The binder, an antibody Fv, covers a surface of the KTSC domain-containing protein from a Saprospiraceae bacterium where a loop, neighbouring strands and a helical face meet. Polar side chains line the loop, while the helical face mixes hydrophobic and charged ones.

Target sequence: MRHIGNIPHKNLVINVFKNDNKYILKVEIGPFEQVYKFLESDKIKGFQDIENLVNLEFTDSAFAIFDKMNAEYKKLII

Starting design: VH: EVQLQQSGAELVKPGASVKLSCKASGYTFTDLYIYWVKQRPGQGPEWIGEIRAGNGKTKFNEKFKSKATLTVDKSSSTAYIQLSSLTSEDSAVYYCSSPVVSQGTHELNVYWGQGTTLTVSS VL: DVVMTQTPKFLLVSAGDRVTITCKASQSYSILMAWYQQKPGQSPKLLIYYLDNRQTGVPDRFTGSGYGTDFTFTISAVQAEDLAVYFCQQSSDYQWTFGGGTKLEIK

The predicted pose of the binder on its target:
Amino acid sequence: MRHIGNIPHKNLVINVFKNDNKYILKVEIGPFEQVYKFLESDKIKGFQDIENLVNLEFTDSAFAIFDKMNAEYKKLII
Amino acid sequence: EVQLQQSGAELVKPGASVKLSCKASGYTFTDLYIYWVKQRPGQGPEWIGEIRAGNGKTKFNEKFKSKATLTVDKSSSTAYIQLSSLTSEDSAVYYCSSPVVSQGTHELNVYWGQGTTLTVSS
Amino acid sequence: DVVMTQTPKFLLVSAGDRVTITCKASQSYSILMAWYQQKPGQSPKLLIYYLDNRQTGVPDRFTGSGYGTDFTFTISAVQAEDLAVYFCQQSSDYQWTFGGGTKLEIK
Repeated sequence: MRHIGNIPHKNLVINVFKNDNKYILKVEIGPFEQVYKFLESDKIKGFQDIENLVNLEFTDSAFAIFDKMNAEYKKLII
Repeated sequence: EVQLQQSGAELVKPGASVKLSCKASGYTFTDLYIYWVKQRPGQGPEWIGEIRAGNGKTKFNEKFKSKATLTVDKSSSTAYIQLSSLTSEDSAVYYCSSPVVSQGTHELNVYWGQGTTLTVSS
Repeated sequence: DVVMTQTPKFLLVSAGDRVTITCKASQSYSILMAWYQQKPGQSPKLLIYYLDNRQTGVPDRFTGSGYGTDFTFTISAVQAEDLAVYFCQQSSDYQWTFGGGTKLEIK
């Protein structure tokens, strides 16, 4: 698995990897991560194509998911 | 460790414009977001807006959209805020700030400049 | 737009007292909540981020909590060096929003 780039963000750690014919988008905050895998295709051919997917709608949805993960995490550590 | 060094205090007349600076060091400048915050005495901070140093894209608090202009100079690792049509209501301390998430620990650090006092006086 | 309502505006307490400060947000992702301390003549200092994570070097007497739109910051036993103004803050992809602040004074 090869690191192809970092997408700077004010609250998230966002990195893109390539493994065989897949692009892997990792989004992290605190102890949590979300991983999205994309097969290489006409639409997904490089880092820039993945970076274009990481827009405000995507990051807003990622925060909503992380907020739910955090709620479950607290149940586990109490 | 990010360090943010702001320009010195300014005393200006109403109706003028002023340009305040924020020099960043200790990090890759083009990876930073630079935030600007206004704080009047005895009041909470107000977010003015942000600029992504790498591409110059900005977002603004609607209150400040016609008041403030944000720019960067990549060659000097410096961000600027220009405030126009100054009134006494613009007298405040202005901070630059930058949130940085550690790649290794995922710890959030928010770095602050020391502040620049702007006084608008007739 | 997010509106942050912080209460109380002022607290006068004795050393060792428990302090509680609340913020209500008009809308929120709780994981984007933070709390700041600002000592006289200084820039703000981040104490709590991601709702309840203490910044490195912040004593464990400082805690954050909350869900939905109601958030709480607590100092379990106030010390003299805690004299400051405290702010809640929410970051979103649209803007940063701060509470109005709570001035904490120690008898």

Residues are numbered sequentially along each chain, without an antibody numbering scheme. Those marked heavy or light belong to the binder. Every structure described here, and every gain, loss or tie, is a computational estimate rather than a measurement.

At the start, the heavy chain surrounds target Lys10, which forms a salt bridge with heavy Glu50. The light chain reaches from target Asn11 across the helical face. Each round tests one substitution on the running best, and only an improvement is carried forward.

## Round 1: heavy position 33

For the heavy p.Tyr33Trp variant, the interface is predicted to bind better. In CDR-H1, the tyrosine packs against target His9 and Lys10. Tryptophan keeps both and extends to Pro8, which heavy Asp31 ceases to touch. The larger ring probably covers this loop more fully. The variant becomes the running best.

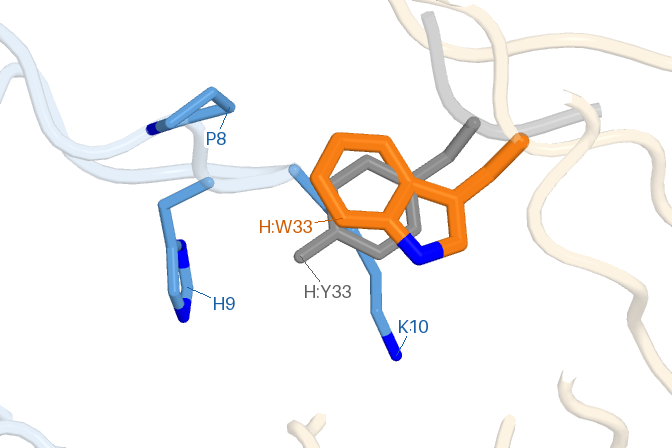
Heavy p.Tyr33Trp beside target Pro8, His9 and Lys10, with the old side chain in gray, the new in orange and target residues in blue. The close-ups each come from a single predicted structure, whose polar contacts are dashed; the text counts only contacts that most of the models share.

## Round 2: light position 32

Light p.Leu32Glu makes the binder's predicted hold on the target far weaker. The CDR-L1 leucine rests against target Asn11 and Phe63. With glutamate, no reliable bound arrangement emerges, so new contacts cannot be described. A likely cause is the cost of stripping water from a charge beside an aromatic ring.

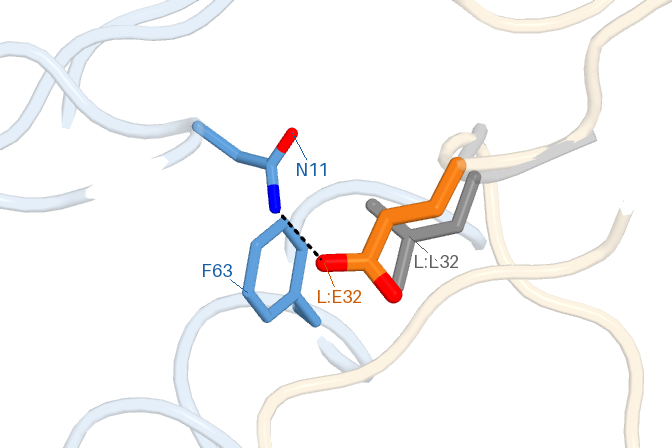
Light p.Leu32Glu with target Asn11 and Phe63.

## Round 3: light position 50

Light p.Tyr50His raises predicted binding over the running best. The CDR-L2 tyrosine hydrogen-bonds to the backbone of target Asn11 and lies against Ile29 and Gly30. Histidine gives up Gly30, keeps Ile29 and bonds to the Asn11 side chain instead.

Nearby, the light Ser91 backbone gains a hydrogen bond to Asn11, and heavy Val101 meets target Lys10. The smaller polar ring may let the loop settle more snugly. The substitution is kept.

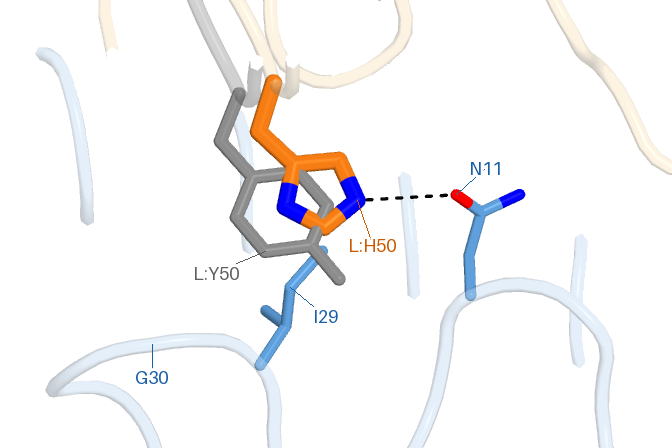
Light p.Tyr50His with target Asn11, Ile29 and Gly30.

## Round 4: light position 94

With light p.Tyr94Val in place, the modelled binder plausibly binds about the same. In the running best, this CDR-L3 tyrosine lies against target Leu56 and Asp60, whereas the shorter valine makes no lasting contact. The ring's packing apparently adds little, and tyrosine stays.

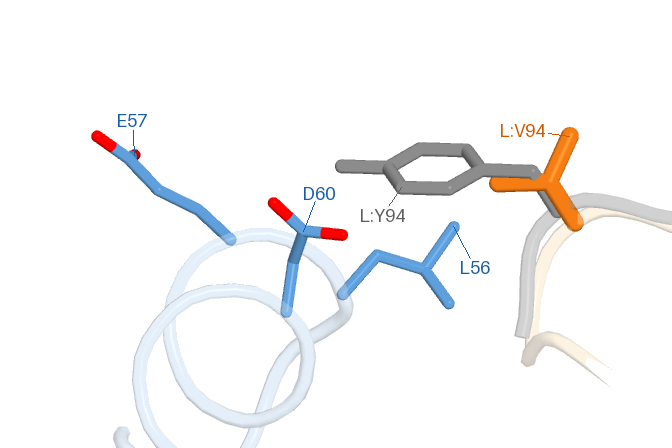
Light p.Tyr94Val with target Leu56, Glu57 and Asp60.

## Round 5: light position 30

Light p.Ser30Asp is about neutral for predicted binding. The CDR-L1 serine hydrogen-bonds to target Asp67 through both backbone and side chain. Aspartate keeps the backbone bond and touches Asp67, but replaces the hydroxyl's bond with a close approach of like charges. The contacts do not explain why this repulsion costs so little.

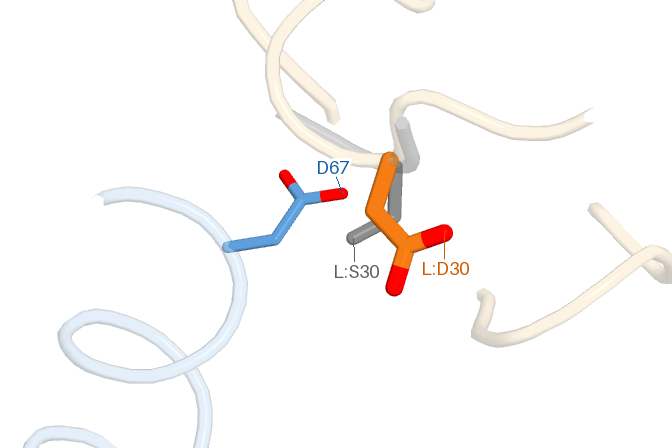
Light p.Ser30Asp with target Asp67.

## Round 6: heavy position 99

With heavy p.Pro99Gly, predicted affinity stays about where it was. The CDR-H3 proline packs against target Lys10. Glycine has no persistent contact, and heavy Val101 also leaves the lysine. These contacts seem dispensable, perhaps because heavy Trp33, Tyr35 and Glu50 still engage it.

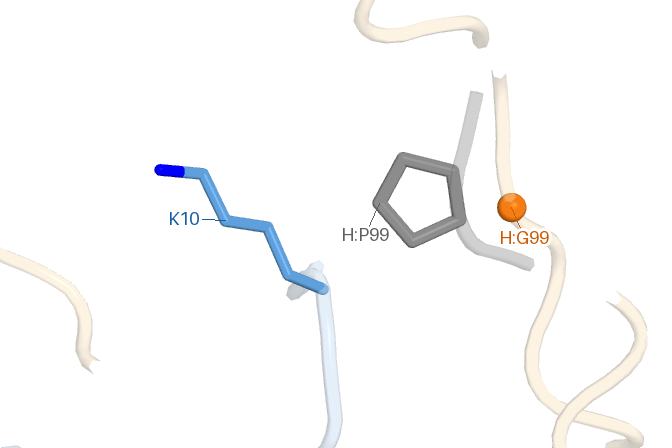
Heavy p.Pro99Gly with target Lys10.

## Round 7: light position 30

For the light p.Ser30Thr variant, computed binding is essentially unchanged. Threonine repeats serine's backbone and side-chain hydrogen bonds to target Asp67, as its hydroxyl allows. Its extra methyl brings no evident benefit, and a lost contact between heavy Val101 and target Lys10 brings no evident cost.

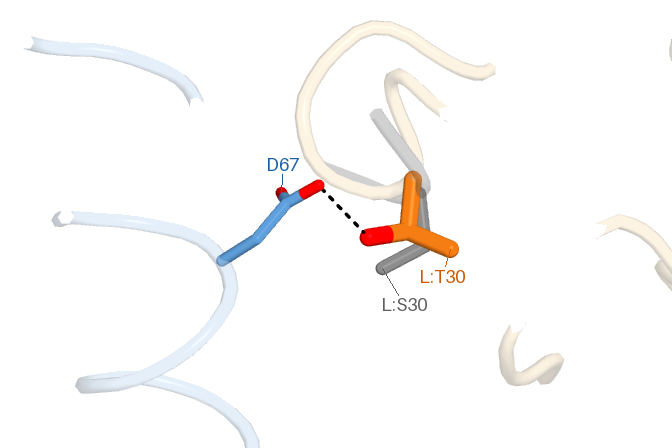
Light p.Ser30Thr with target Asp67.

## Round 8: light position 94

Light p.Tyr94Arg makes the binder bind better in the prediction. Arginine preserves tyrosine's packing on target Leu56 and turns the contact with Asp60 into a salt bridge. Its long stem and charged tip suit a hydrophobic residue beside an acid.

This apparently outweighs the loss of light Tyr29's hydrogen bond to Asp60 and light Asp93's contact with Leu56. Arginine joins the running best.

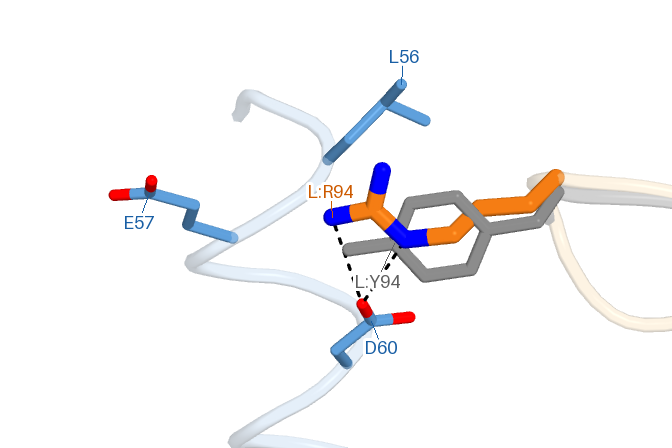
Light p.Tyr94Arg with target Leu56, Glu57 and Asp60.

## Round 9: light position 93

Light p.Asp93Ala sends predicted binding far below the running best. The CDR-L3 aspartate hydrogen-bonds to target His9 and Thr59 and packs against the histidine. Alanine only grazes target Lys10, Leu56 and Thr59. The carboxylate thus appears to be an anchor, linking loop and helix in a way that a methyl group cannot.

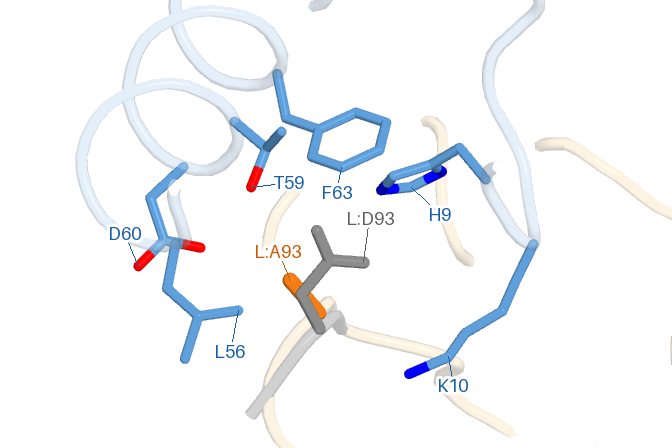
Light p.Asp93Ala with target His9, Lys10, Leu56, Thr59, Asp60 and Phe63.

## Round 10: light position 30

With light p.Ser30Ala, the binder is expected to bind much as before. Alanine loses the hydroxyl's hydrogen bond to target Asp67 but retains the backbone one. Serine, aspartate, threonine and alanine all share that bond and fare alike, suggesting that the main chain matters more here than the side chain.

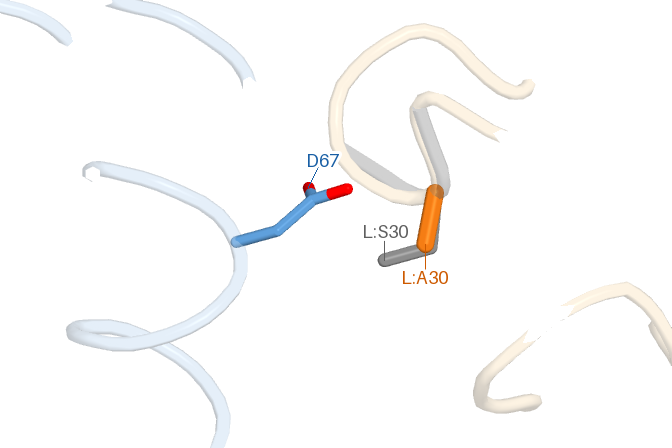
Light p.Ser30Ala with target Asp67.

## Round 11: light position 32

Light p.Leu32Asp is strongly unfavorable for predicted binding. Aspartate gains a hydrogen bond to target Asn11 but loses leucine's packing on Asn11 and Phe63. Light Tyr29 also leaves target Asp60 and Ala64, and the light Ser91 backbone loses its bond to Asn11, although light Asp93 regains target Leu56.

Both acids fare badly here, so a new hydrogen bond probably cannot repay the exchange of hydrophobic packing for charge.

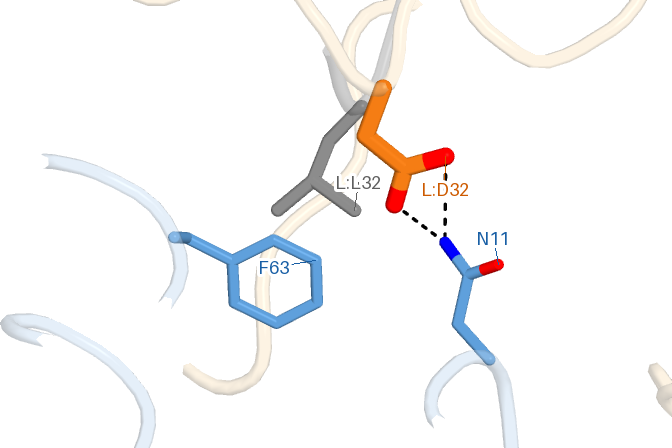
Light p.Leu32Asp with target Asn11 and Phe63.

## Round 12: light position 29

With light p.Tyr29Phe, modelled affinity holds roughly steady. In CDR-L1, either ring lies against target Asp60, Phe63 and Ala64. The tyrosine's hydrogen bond to Asp60 has been absent since light Arg94 arrived, which may be why removing the hydroxyl matters little.

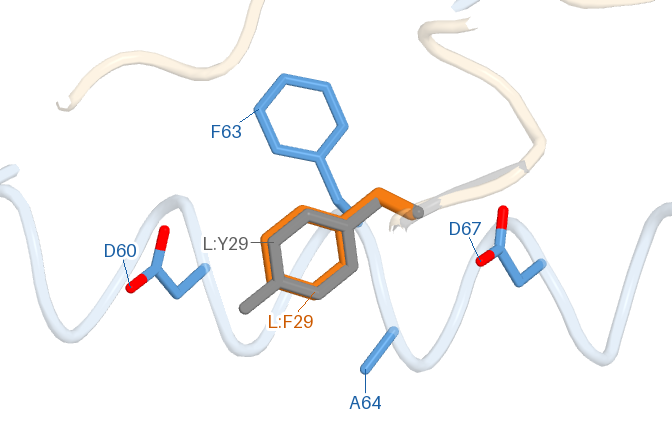
Light p.Tyr29Phe with target Asp60, Phe63, Ala64 and Asp67.

## Round 13: light position 31

For the light p.Ile31Met variant, the interface is predicted to bind about equally well. The CDR-L1 isoleucine packs against target Ile29, Phe32, Phe66 and Asp67, and its backbone hydrogen-bonds to Asp67. Methionine keeps all of this and also reaches Asn70. Either side chain seems to satisfy this largely hydrophobic patch, and isoleucine stays.

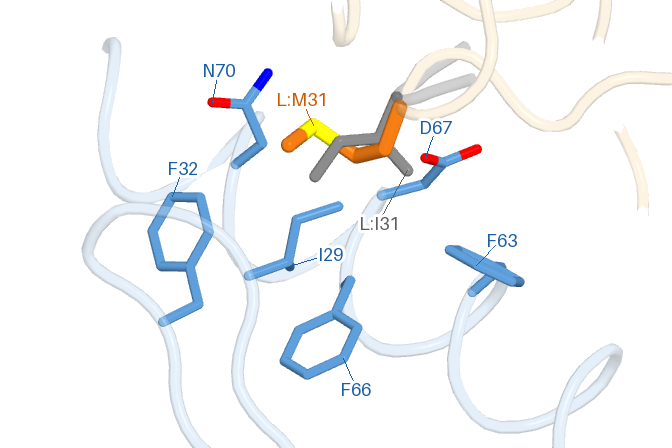
Light p.Ile31Met with target Ile29, Phe32, Phe63, Phe66, Asp67 and Asn70.

## Round 14: light position 94

Light p.Arg94Gln weakens the binder's predicted binding. Glutamine merely brushes target Leu56 and Asp60, giving up arginine's packing and salt bridge, while light Asp93 regains Leu56. Uncharged tyrosine, valine and glutamine all fall short of arginine, which points to charge pairing as its likely advantage.

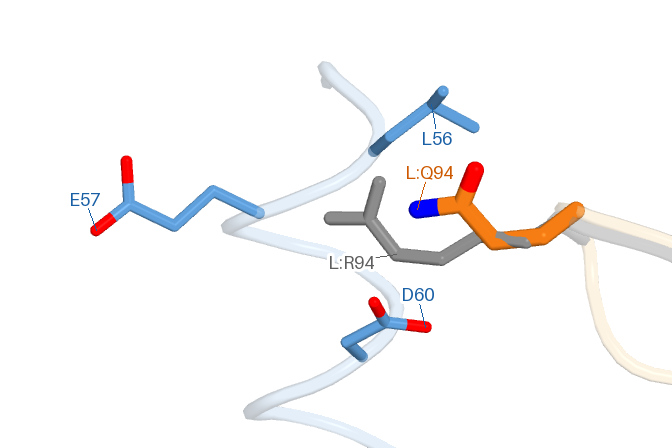
Light p.Arg94Gln with target Leu56, Glu57 and Asp60.

## Round 15: heavy position 101

Heavy p.Val101His lowers computed binding sharply against the running best. The CDR-H3 valine packs on target Lys10, Asn11 and Val13. Histidine retains only the Asn11 packing and adds a hydrogen bond to the Lys10 backbone.

Heavy Tyr35 loses both its hydrogen bond and its packing with Lys10, and heavy Pro99 loses contact too. New light-chain contacts, from Ile31 to target Phe63 and Asn70 and from Asp93 to target Leu56, do not compensate. The bulkier polar ring probably disturbs the enclosure around the lysine.

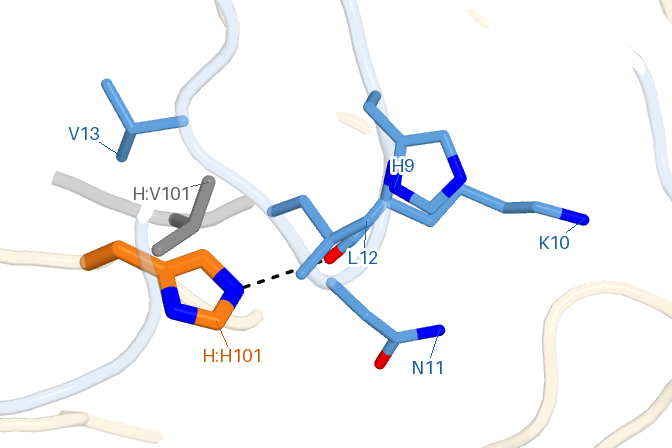
Heavy p.Val101His with target His9, Lys10, Asn11, Leu12 and Val13.

## Round 16: light position 50

With light p.His50Ile in place, the modelled binder plausibly binds worse. Isoleucine still touches target Ile29 but cannot replace histidine's hydrogen bond to Asn11.

The effects spread. Heavy Gln103 leaves target Val13, heavy His106 loses its bond to the target Gly30 backbone, and light Tyr29 leaves target Asp60. In exchange, heavy Val101 forms a backbone bond with target Lys10, heavy Leu108 meets target Asn11, and light Ile31 meets target Asn70. Histidine's lead over both tyrosine and isoleucine may reflect its bond to the Asn11 side chain, though these shifts blur the cause.

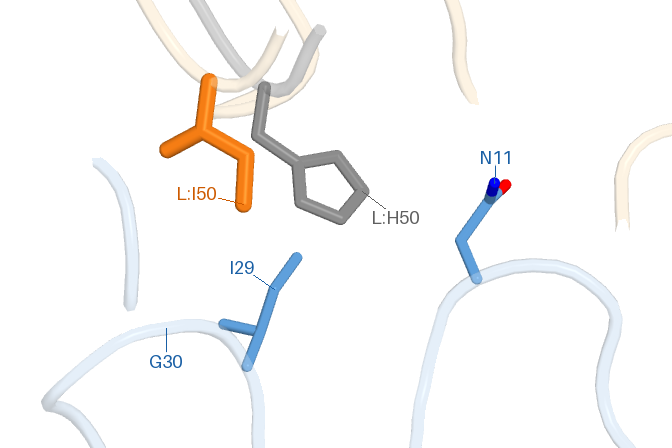
Light p.His50Ile with target Asn11, Ile29 and Gly30.

## The resulting design

The best design overall carries heavy p.Tyr33Trp, light p.Tyr50His and light p.Tyr94Arg. It is predicted to bind far better than the start, and its interface is modelled with confidence.

Final design: VH: EVQLQQSGAELVKPGASVKLSCKASGYTFTDLWIYWVKQRPGQGPEWIGEIRAGNGKTKFNEKFKSKATLTVDKSSSTAYIQLSSLTSEDSAVYYCSSPVVSQGTHELNVYWGQGTTLTVSS VL: DVVMTQTPKFLLVSAGDRVTITCKASQSYSILMAWYQQKPGQSPKLLIYHLDNRQTGVPDRFTGSGYGTDFTFTISAVQAEDLAVYFCQQSSDRQWTFGGGTKLEIK

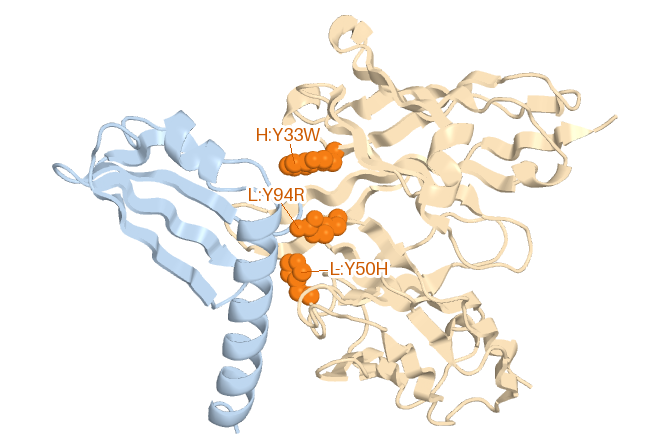
The final complex, with the target in pale blue, the binder in pale orange and side chains that differ from the start as orange spheres.

## What this target asks of a binder

Along the target's Pro8 to Val13 stretch, the predictions favor a broad aromatic ring at heavy 33, compact hydrophobic valine at heavy 101 and histidine at light 50 to hydrogen-bond with Asn11. Heavy Tyr35 and Glu50 engage target Lys10 in the final model, but neither is tested by substitution.

On the helical side, they favor aspartate at light 93 to bridge target His9 and Thr59, leucine at light 32 against target Phe63, and arginine at light 94 to pair with target Asp60. There is more latitude at light 29 (tyrosine or phenylalanine), light 31 (isoleucine or methionine), heavy 99 (proline or glycine) and light 30, where every side chain tried keeps the backbone bond to target Asp67.

The predictions argue most strongly against an acid at light 32, removal of the light 93 carboxylate and histidine at heavy 101. They also disfavor giving up the hydrogen bond at light 50 or the positive charge at light 94. A new hydrogen bond appears to be a poor trade when it costs the packing around it.